# Interface changes in a nanobody designed against a DUF1934 protein

A phenylalanine, set between a glutamate and a second phenylalanine along one strand, marks the binding site on the target, a DUF1934 domain-containing protein from Lactobacillaceae. All structures and binding changes described here were predicted by a computational model, and none was observed experimentally.

Target sequence: MAQRFEQPVTVQLQTNITQDGETEQFDFNLPGRLVVINGTVYLRYVETDDGVESPVTFKLNREDDVVLTRGGANDLRMHFLEGKAVTTNYRTPYGMMSVEVATAEVSARISEDLSTGRIAVDYQLLAGEQLIGDYQIRLQFTA

Starting nanobody sequence: DVQLQASGGGSVQAGGSLRLSCVASQNIASFNKIGWYRQVPGSQRERVALIYLGKIKYAGSVEGRFTISRDNAKNSIYLQMNNLKPEDSAVYYCRASALFIYWGQGTQVTVSS

Backbone model:
């Protein structure tokens, strides 16, 4: 029988985006859910943009191995492996495009009682050798 | 290829209003960051307003006077500019991005005393 635990959480998310020498910081406070299936932790919440909802999932494989999936209009899967570059497909106005997710640092930590946790990711997106941008994710959740 | 066409500029007296429009050649819902910038000759482009995943930011000099909005059905981005000042005179550019950054060609706004 599969083991499943699920509880509501509050998600505090900060995203820093640097492109063309300009850095912008965005802060979100969102309801979410913490889901544990067979020992694997998933953090889920919904992004809303102009009334359009996109489900987001952080799969926490290990402290330094995190997968971000965003569904909806712009399907996206980014695999953050510390110190590695992982190729993925990204939806653009031209269709799907192959990009590399180069992760400088990734950290996922969860309290033993599952009441709090943090996810931090520093990564770059590249198309070939062209830098698209530098990104920082800082996420905290609390039950 | 993504094309952004900005329009709605013109000449107006101080205190007046203008509405800028930017029409995209492709589905604007595919961009996660859209905005307006402006530039005076000899200066760097200045961010005026942007939308990112429902969050809206304005330059301090325009907050309370300018409103950015979008209409996905019309593939359009708007900038409503109220209580215009001579300092707002510039070429205004729309910008959209997800992976890559795309710029419109700009539209001139001239505000006279």
């Amino acid at each position: 029988m599969a083991q499943r635990f699920e509880q509501p959480v509050t998600v505090q998310l900060q995203t820093n985006i640097t492109q063309d020498g300009e850095t912008e910081q965005f802060d979100f406070n969102l309801p979410g859910r913490l889901v544990v299936i067979n020992g694997t932790v998933y953090l889920r919440y919904v992004e809303t943009d102009d009334g359009v909802e996109s489900p987001v999932t952080f799969k926490l494989n290990r402290e330094d191995d995190v997968v971000l999936t965003r569904g909806g209009a712009n399907d996206l899967r980014m695999h953050f492996l510390e110190g590695k570059a992982v190729t993925t497909n990204y939806r653009t106005p031209y269709g799907m495009m192959s990009v590399e997710v180069a992760t400088a640092e990734v950290s996922a930590r969860i309290s033993e009682d599952l009441s709090t946790g943090r996810i931090a990711v520093d990564y770059q997106l590249l198309a070939g050798e062209q830098l698209i941008g530098d990104y920082q994710i800082r996420l905290q959740f609390t039950a | 290829d993504v094309q952004l066409q900005a329009s709605g500029g013109g000449s107006v007296q101080a205190g007046g209003s203008l509405r800028l429009s930017c029409v995209a050649s492709q589905n604007i819902a595919s961009f996660n960051k859209i905005g307006w910038y402006r530039q005076v000759p000899g200066s760097q482009r200045e961010r005026v307003a942007l939308i990112y995943l429902g969050k809206i930011k304005y330059a301090g000099s325009v907050e309370g006077r300018f409103t950015i909005s979008r209409d996905n059905a019309k593939n359009s981005i708007y900038l409503q500019m109220n209580n215009l000042k001579p300092e707002d005179s510039a070429v205004y550019y729309c910008r959209a991005s997800a992976l890559f950054i795309y710029w419109g060609q700009g539209t001139q706004v001239t505000v006279s005393s």

Numbering is sequential along each chain and follows no antibody scheme. In the starting complex, the binder's CDR2 covered that phenylalanine, target F26, and its neighbour F28, while binder R47 and K57 formed salt bridges with target E24. CDR3 met a nonpolar patch around target M97 and I132, and the binder's N-terminus rested on the target loop bearing P93 and Y94. Each trial changed the binder and was compared with the current lead, initially this design.

## The binder loops around the target's strands

Trial 1 combined Y52S, R95N, S97D and L99G, and the predicted interface was far worse than that of the current lead. No reliable binding arrangement emerged. Binder Y52 had covered target I17, F26 and F28, and binder L99 had packed against target Y90, M97, V99 and I132, whereas positions 95 and 97 only grazed target Q19. Removing two large anchors plausibly caused the loss, although the changes could not be separated.

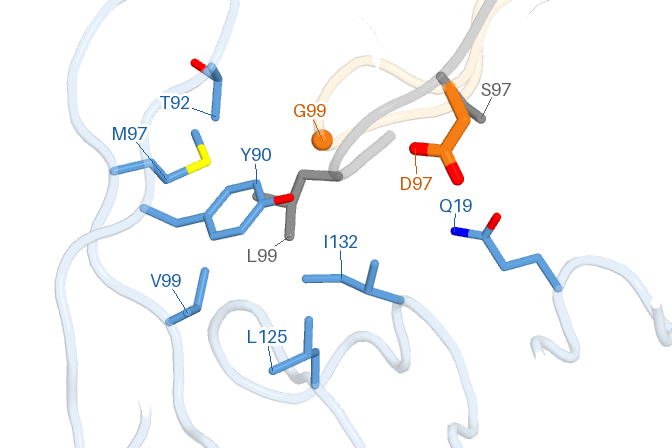
L99G and S97D, laid onto the earlier pose near target Q19, Y90, M97 and I132, with old side chains gray, new ones orange and target residues blue. Each close-up shows one of several predicted models, with close polar atoms joined by dashes; the text goes by what most predictions agree on, which may be fewer bonds.

With S30L in CDR1, trial 2 was predicted to preserve engagement with the target. A backbone hydrogen bond to target N74 gave way to leucine packing against target P93, and binder L53 lost contact with target D49. These differences may have cancelled, and the change was not retained.

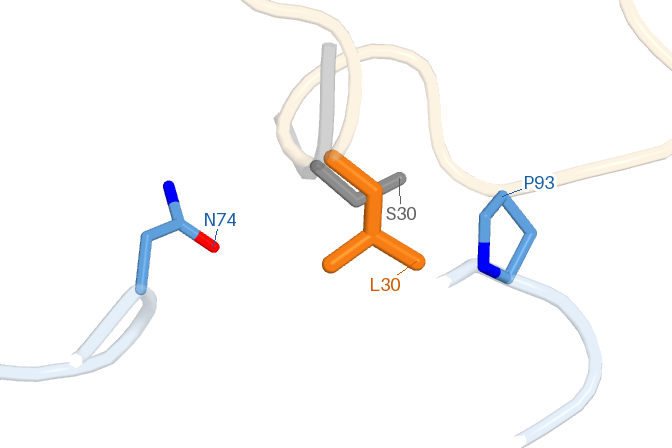
S30L with target N74 and P93.

Trial 3, Y52T with Y102H, was flagged for a possible large loss of affinity. The model could not place the binder with confidence. Threonine is too short to cover target I17, F26 and F28 as tyrosine had, and binder Y102 had only brushed target Y94, so position 52 was the likelier cause.

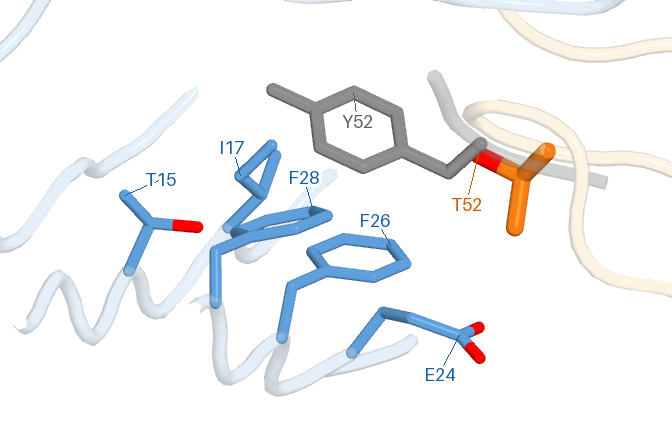
Y52T with target I17, F26 and F28.

For L50Y, Y52F, L53N and I101T in trial 4, the computed verdict was much worsened binding. Again the complex was poorly defined. The three original CDR2 residues had together covered target I17, E24, F26, F28 and D49, while binder I101 lay against target Q19 and D20. Phenylalanine kept a ring at position 52, but the accompanying changes prevented any conclusion about the tyrosine hydroxyl.

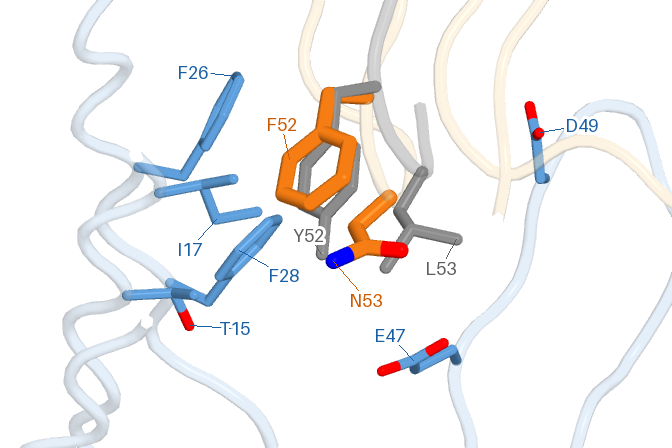
Y52F and L53N with target I17, F26, F28 and D49.

## CDR2, CDR1 and the acidic edge

In trial 5, L53S and R95Y gave a predicted interface worse than that of the current lead. Binder L53 had reached target F28 and D49, but serine touched only F28. In CDR3, tyrosine made no persistent contact where arginine had skimmed target Q19. Either the shorter reach or the loss of a positive charge near this acidic site could have contributed.

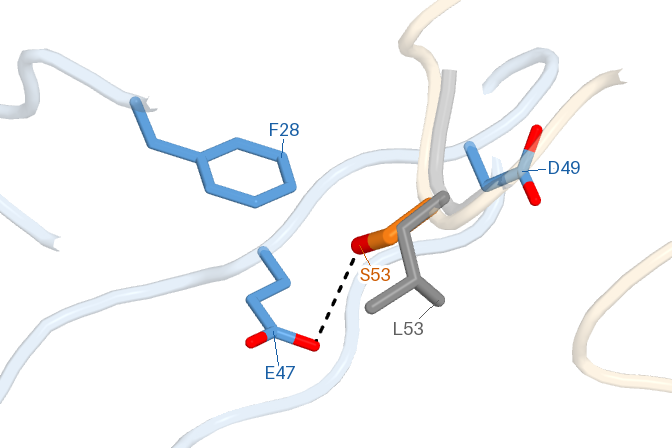
L53S with target F28, E47 and D49.

Trial 6 introduced G54D in CDR2, which was expected to enhance engagement and became the current lead. Glycine had made a backbone hydrogen bond to target D49. Aspartate packed against D49 and hydrogen-bonded to the backbone of target D50, while binder L53 gained contact with target E47 and binder S30 lost its bond to target N74. The added contacts apparently outweighed the repulsion expected between neighbouring carboxylates.

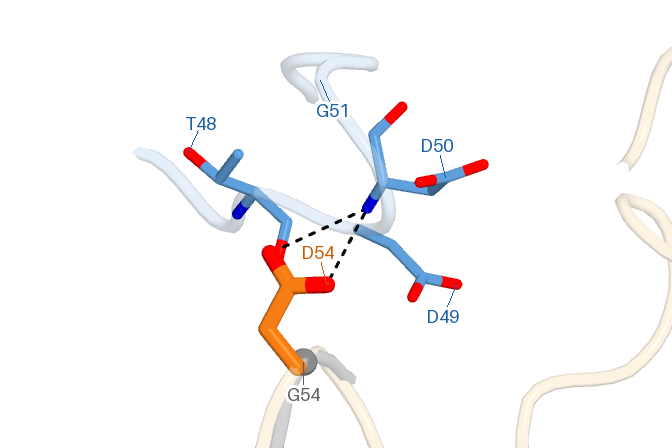
G54D with target T48, D49 and D50.

A29S, in trial 7, was flagged as probably neutral for affinity. This CDR1 position went from marginal contact with target N74 to a backbone hydrogen bond with it. Such a peripheral bond, perhaps competing with water, seemed to add little, and alanine was kept.

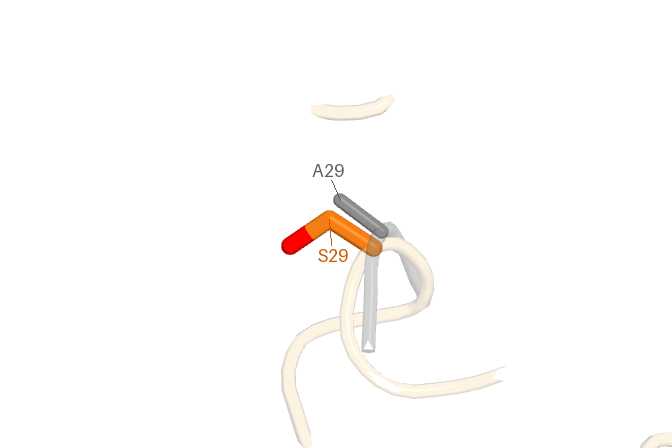
A29S, with no target residue close enough to be drawn.

The modelled verdict on F31N and L50F in trial 8 was that binding worsened greatly. Binder F31 in CDR1 had lain loosely near target D49 and P93, whereas asparagine met target R70. Phenylalanine at position 50 kept neither of leucine's contacts with target E24 and F26. The binder's own R70 lost its salt bridge to target D50, and a backbone bond to target Q19 moved from binder L99 to A98. This suggested a shifted interface, attributable to neither change alone.

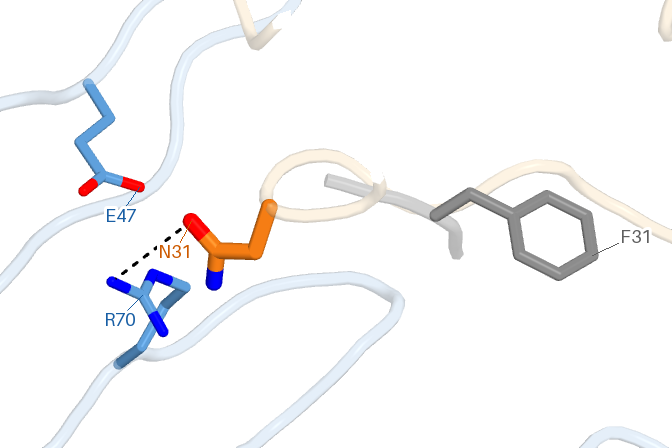
F31N with target E47 and R70, the old binder laid onto the new pose.

Trial 9 brought together Q26N, L53M, K55R and I101M, and its predicted interface fell below that of the current lead. The shorter asparagine in CDR1 nearly lost target P93, M53 no longer reached target E47, and M101 touched target D20 instead of Q19. R55 kept lysine's contacts with target D27 and F28 and added F26, while binder R95 gained a salt bridge to target E22. Several small packing losses may have outweighed these gains.

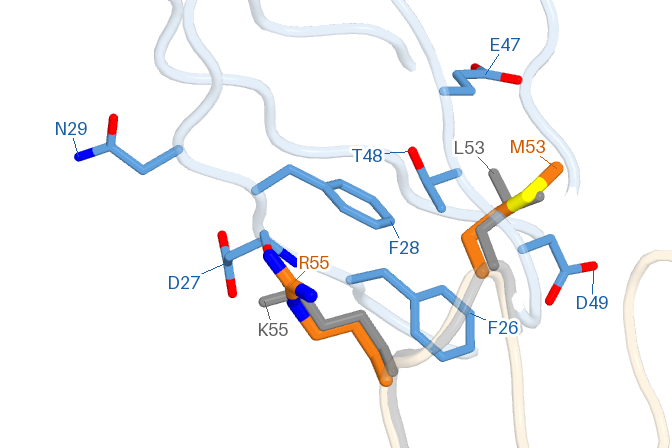
L53M and K55R with target F26, D27, F28, E47 and D49.

## The nonpolar patch and the central strand

With I28L, S30L, S97T and F100Y, trial 10 was predicted to enhance engagement, and all four changes entered the current lead. In CDR3, Y100 packed against target M97 and I132, where phenylalanine in the preceding lead had met only M97. L30 lay against target P93, position 28 stayed clear of the target, and position 97 still only grazed target Q19. Binder A98 gained P93, binder R95 paired with target E22, and binder D54 traded its contacts with target D49 and D50 for a backbone bond to T48. Broader packing and relief of charge repulsion were plausible explanations, but S30L had been neutral alone and no single change could be credited.

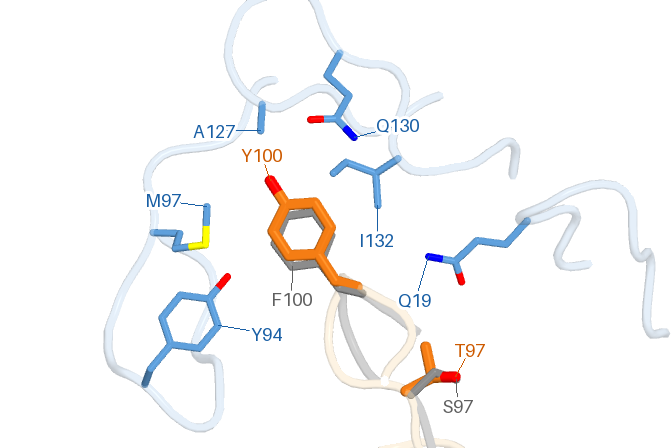
F100Y and S97T with target Q19, M97 and I132.

Trial 11, Y52L with D54I, was flagged for a possible large affinity loss. The binder docked differently. L52 met target I17, E24 and F26 but missed F28, and I54 lay against target R70 and Y90 instead of bonding to the T48 backbone. The original pose may have depended on the ring, on the polar residue facing the acidic edge, or on both.

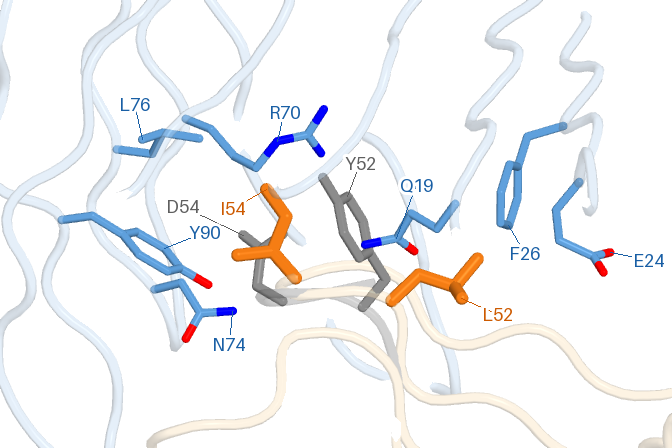
Y52L and D54I with target E24, F26, R70 and Y90, the old binder laid onto the new pose.

For K33M and I101N in trial 12, the computed verdict was improved binding, and both were carried into the current lead. In CDR1, lysine had scarcely reached target E24 and F26, whereas methionine packed against target I17 and F26. In CDR3, asparagine kept isoleucine's contact with target Q19 and hydrogen-bonded to D20. Binder Q26 gained a hydrogen bond to target Y94, binder Y37 switched its bond from target E22 to E24, and the salt bridge from binder R95 disappeared. Each new side chain suited its surroundings, one nonpolar and one polar, although their contributions were not isolated.

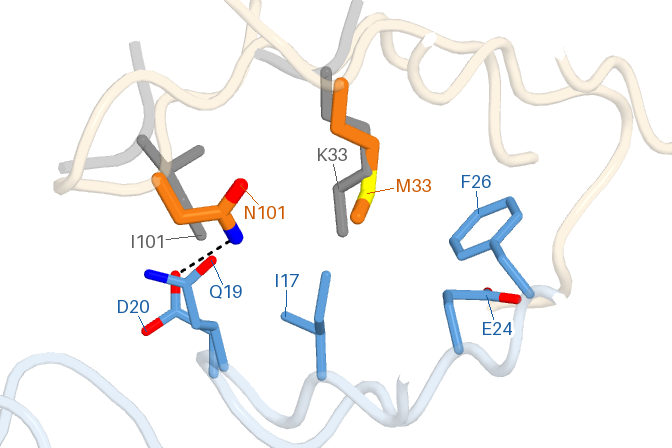
I101N and K33M with target I17, Q19, D20 and F26.

In trial 13, K55Y and Y100V yielded a poorer predicted interface than the current lead. Y55 packed against target F26 and F28 but lacked lysine's hydrogen bond to the target D27 backbone, and the change removed a positive charge. The smaller V100 kept target M97 but not I132, and binder L99 lost target T92. Either change could have been responsible.

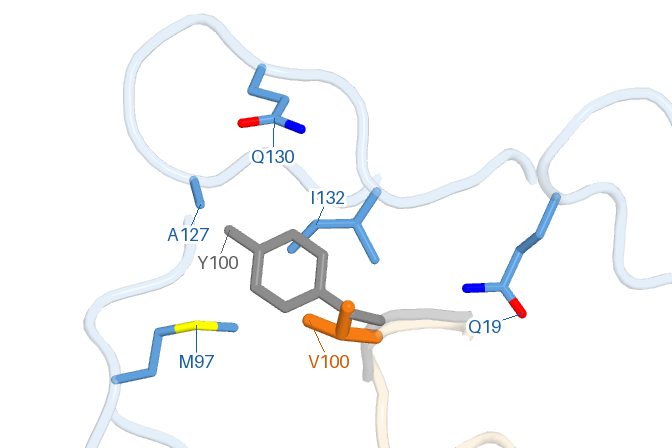
Y100V with target M97 and I132.

Y52M alone, in trial 14, was expected to impair engagement. Methionine retained target I17 and F26 but lost F28, and binder Q26 came away from target Y94. New contacts from binder A29, M33 and K55 did not compensate, suggesting that a flexible chain could not replace the broad ring.

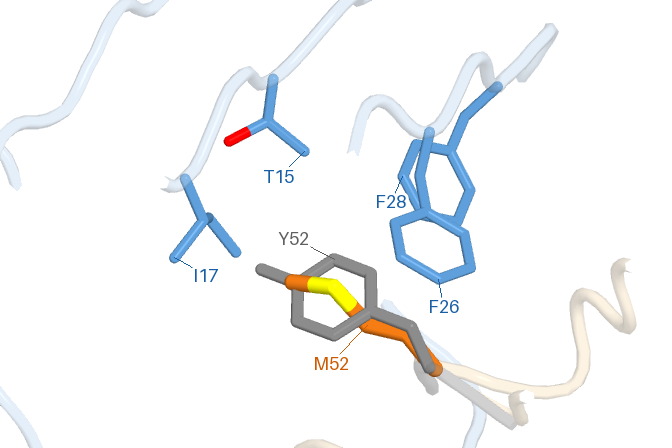
Y52M with target I17, F26 and F28.

## The flanking loops and the aromatic pair

Trial 15, M33R, was flagged as likely to leave affinity unchanged and was not retained. Arginine kept methionine's contact with target I17 and lost F26, but hydrogen-bonded to target Q19 and formed a salt bridge with E24. Elsewhere the binder gained bonds to target E22 and lost some to Y94. Position 33 appeared to accept a long side chain serving either its nonpolar or its acidic neighbours.

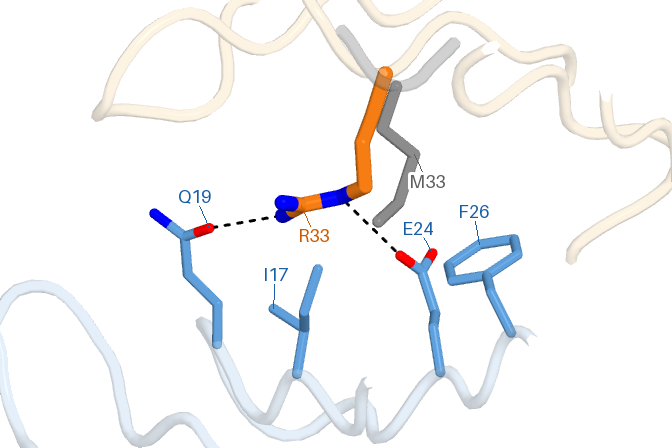
M33R with target I17, Q19, E24 and F26.

The modelled verdict on Q26V in trial 16 was steady binding. Valine kept target P93 but gave up glutamine's packing and hydrogen bond with Y94, while binder R70 gained a salt bridge to target D50. The bond to Y94 thus seemed dispensable or readily offset. Glutamine stayed in the current lead.

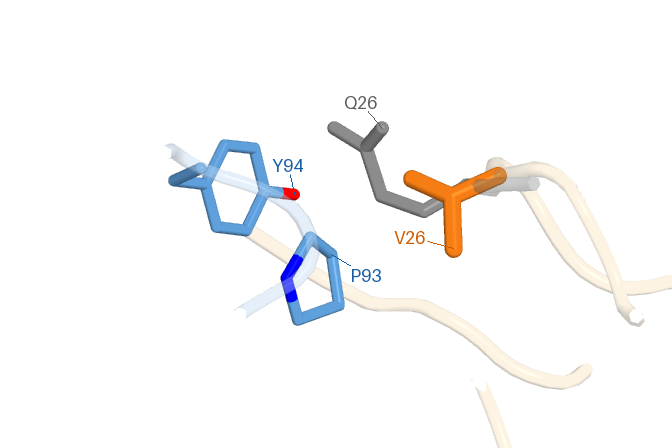
Q26V with target P93 and Y94.

In trial 17, Y52V gave a predicted interface far inferior to that of the current lead. Valine touched target F26 and F28 but not I17, which binder M33 also lost. New hydrogen bonds from binder D1 and N32 to target Y94 and Y90, respectively, did not make up the difference. The short, branched side chain probably left the nonpolar centre underfilled.

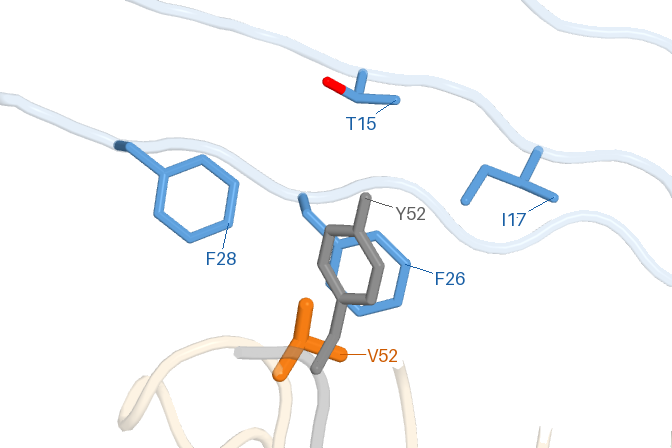
Y52V with target I17, F26 and F28.

With Y100G and N101I, trial 18 was predicted to impair engagement. Glycine lost tyrosine's packing against target M97 and I132, although binder L99 picked up M97. Isoleucine still touched target Q19 and D20 but could not supply asparagine's side-chain hydrogen bond. Both losses may have mattered.

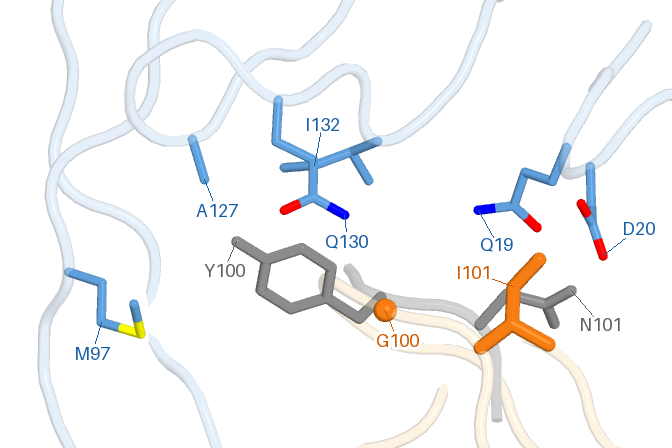
N101I and Y100G with target Q19, D20, M97 and I132.

## The whole interface

The best design was the lead from trial 12, carrying I28L, S30L, K33M, G54D, S97T, F100Y and I101N. It was predicted to bind far better than the starting nanobody, with a confidently modelled interface.

Final nanobody sequence: DVQLQASGGGSVQAGGSLRLSCVASQNLALFNMIGWYRQVPGSQRERVALIYLDKIKYAGSVEGRFTISRDNAKNSIYLQMNNLKPEDSAVYYCRATALYNYWGQGTQVTVSS

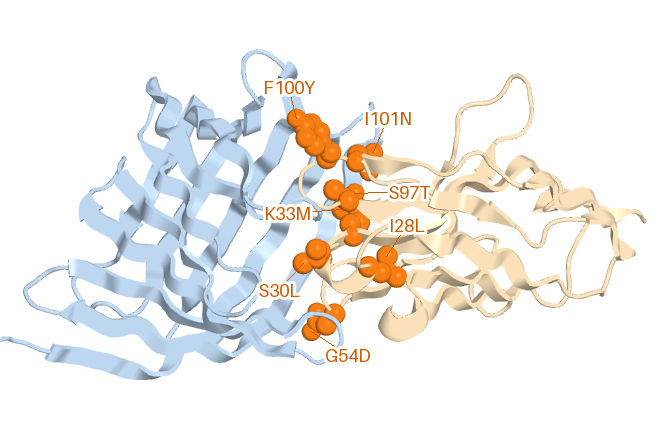
The final complex, with the target pale blue, the binder pale orange and side chains that differ from the start as orange spheres.

The predictions favored two well-covered nonpolar regions. At the first, binder Y52 spanned target I17, F26 and F28, supported by L50, L53 and a long side chain, methionine or arginine, at position 33. At the second, binder L99 and an aromatic residue at position 100 covered target Y90, M97, V99 and I132, although neither position was changed alone.

Around these regions, the favored design offered polar partners: binder D54 by target T48, N101 at target D20, K55 at the target D27 backbone, and R45, R47 and K57 at target E22 and E24. Of these, only D54 was tested in isolation. Binder positions 26, 29 and 30 tolerated the single changes tried.

The predictions argued most clearly against replacing Y52 with a smaller or more flexible residue. Combinations that put a ring at position 50, replaced L53, or shrank position 99 or 100 also fared poorly, and extra peripheral hydrogen bonds did not compensate for lost central packing.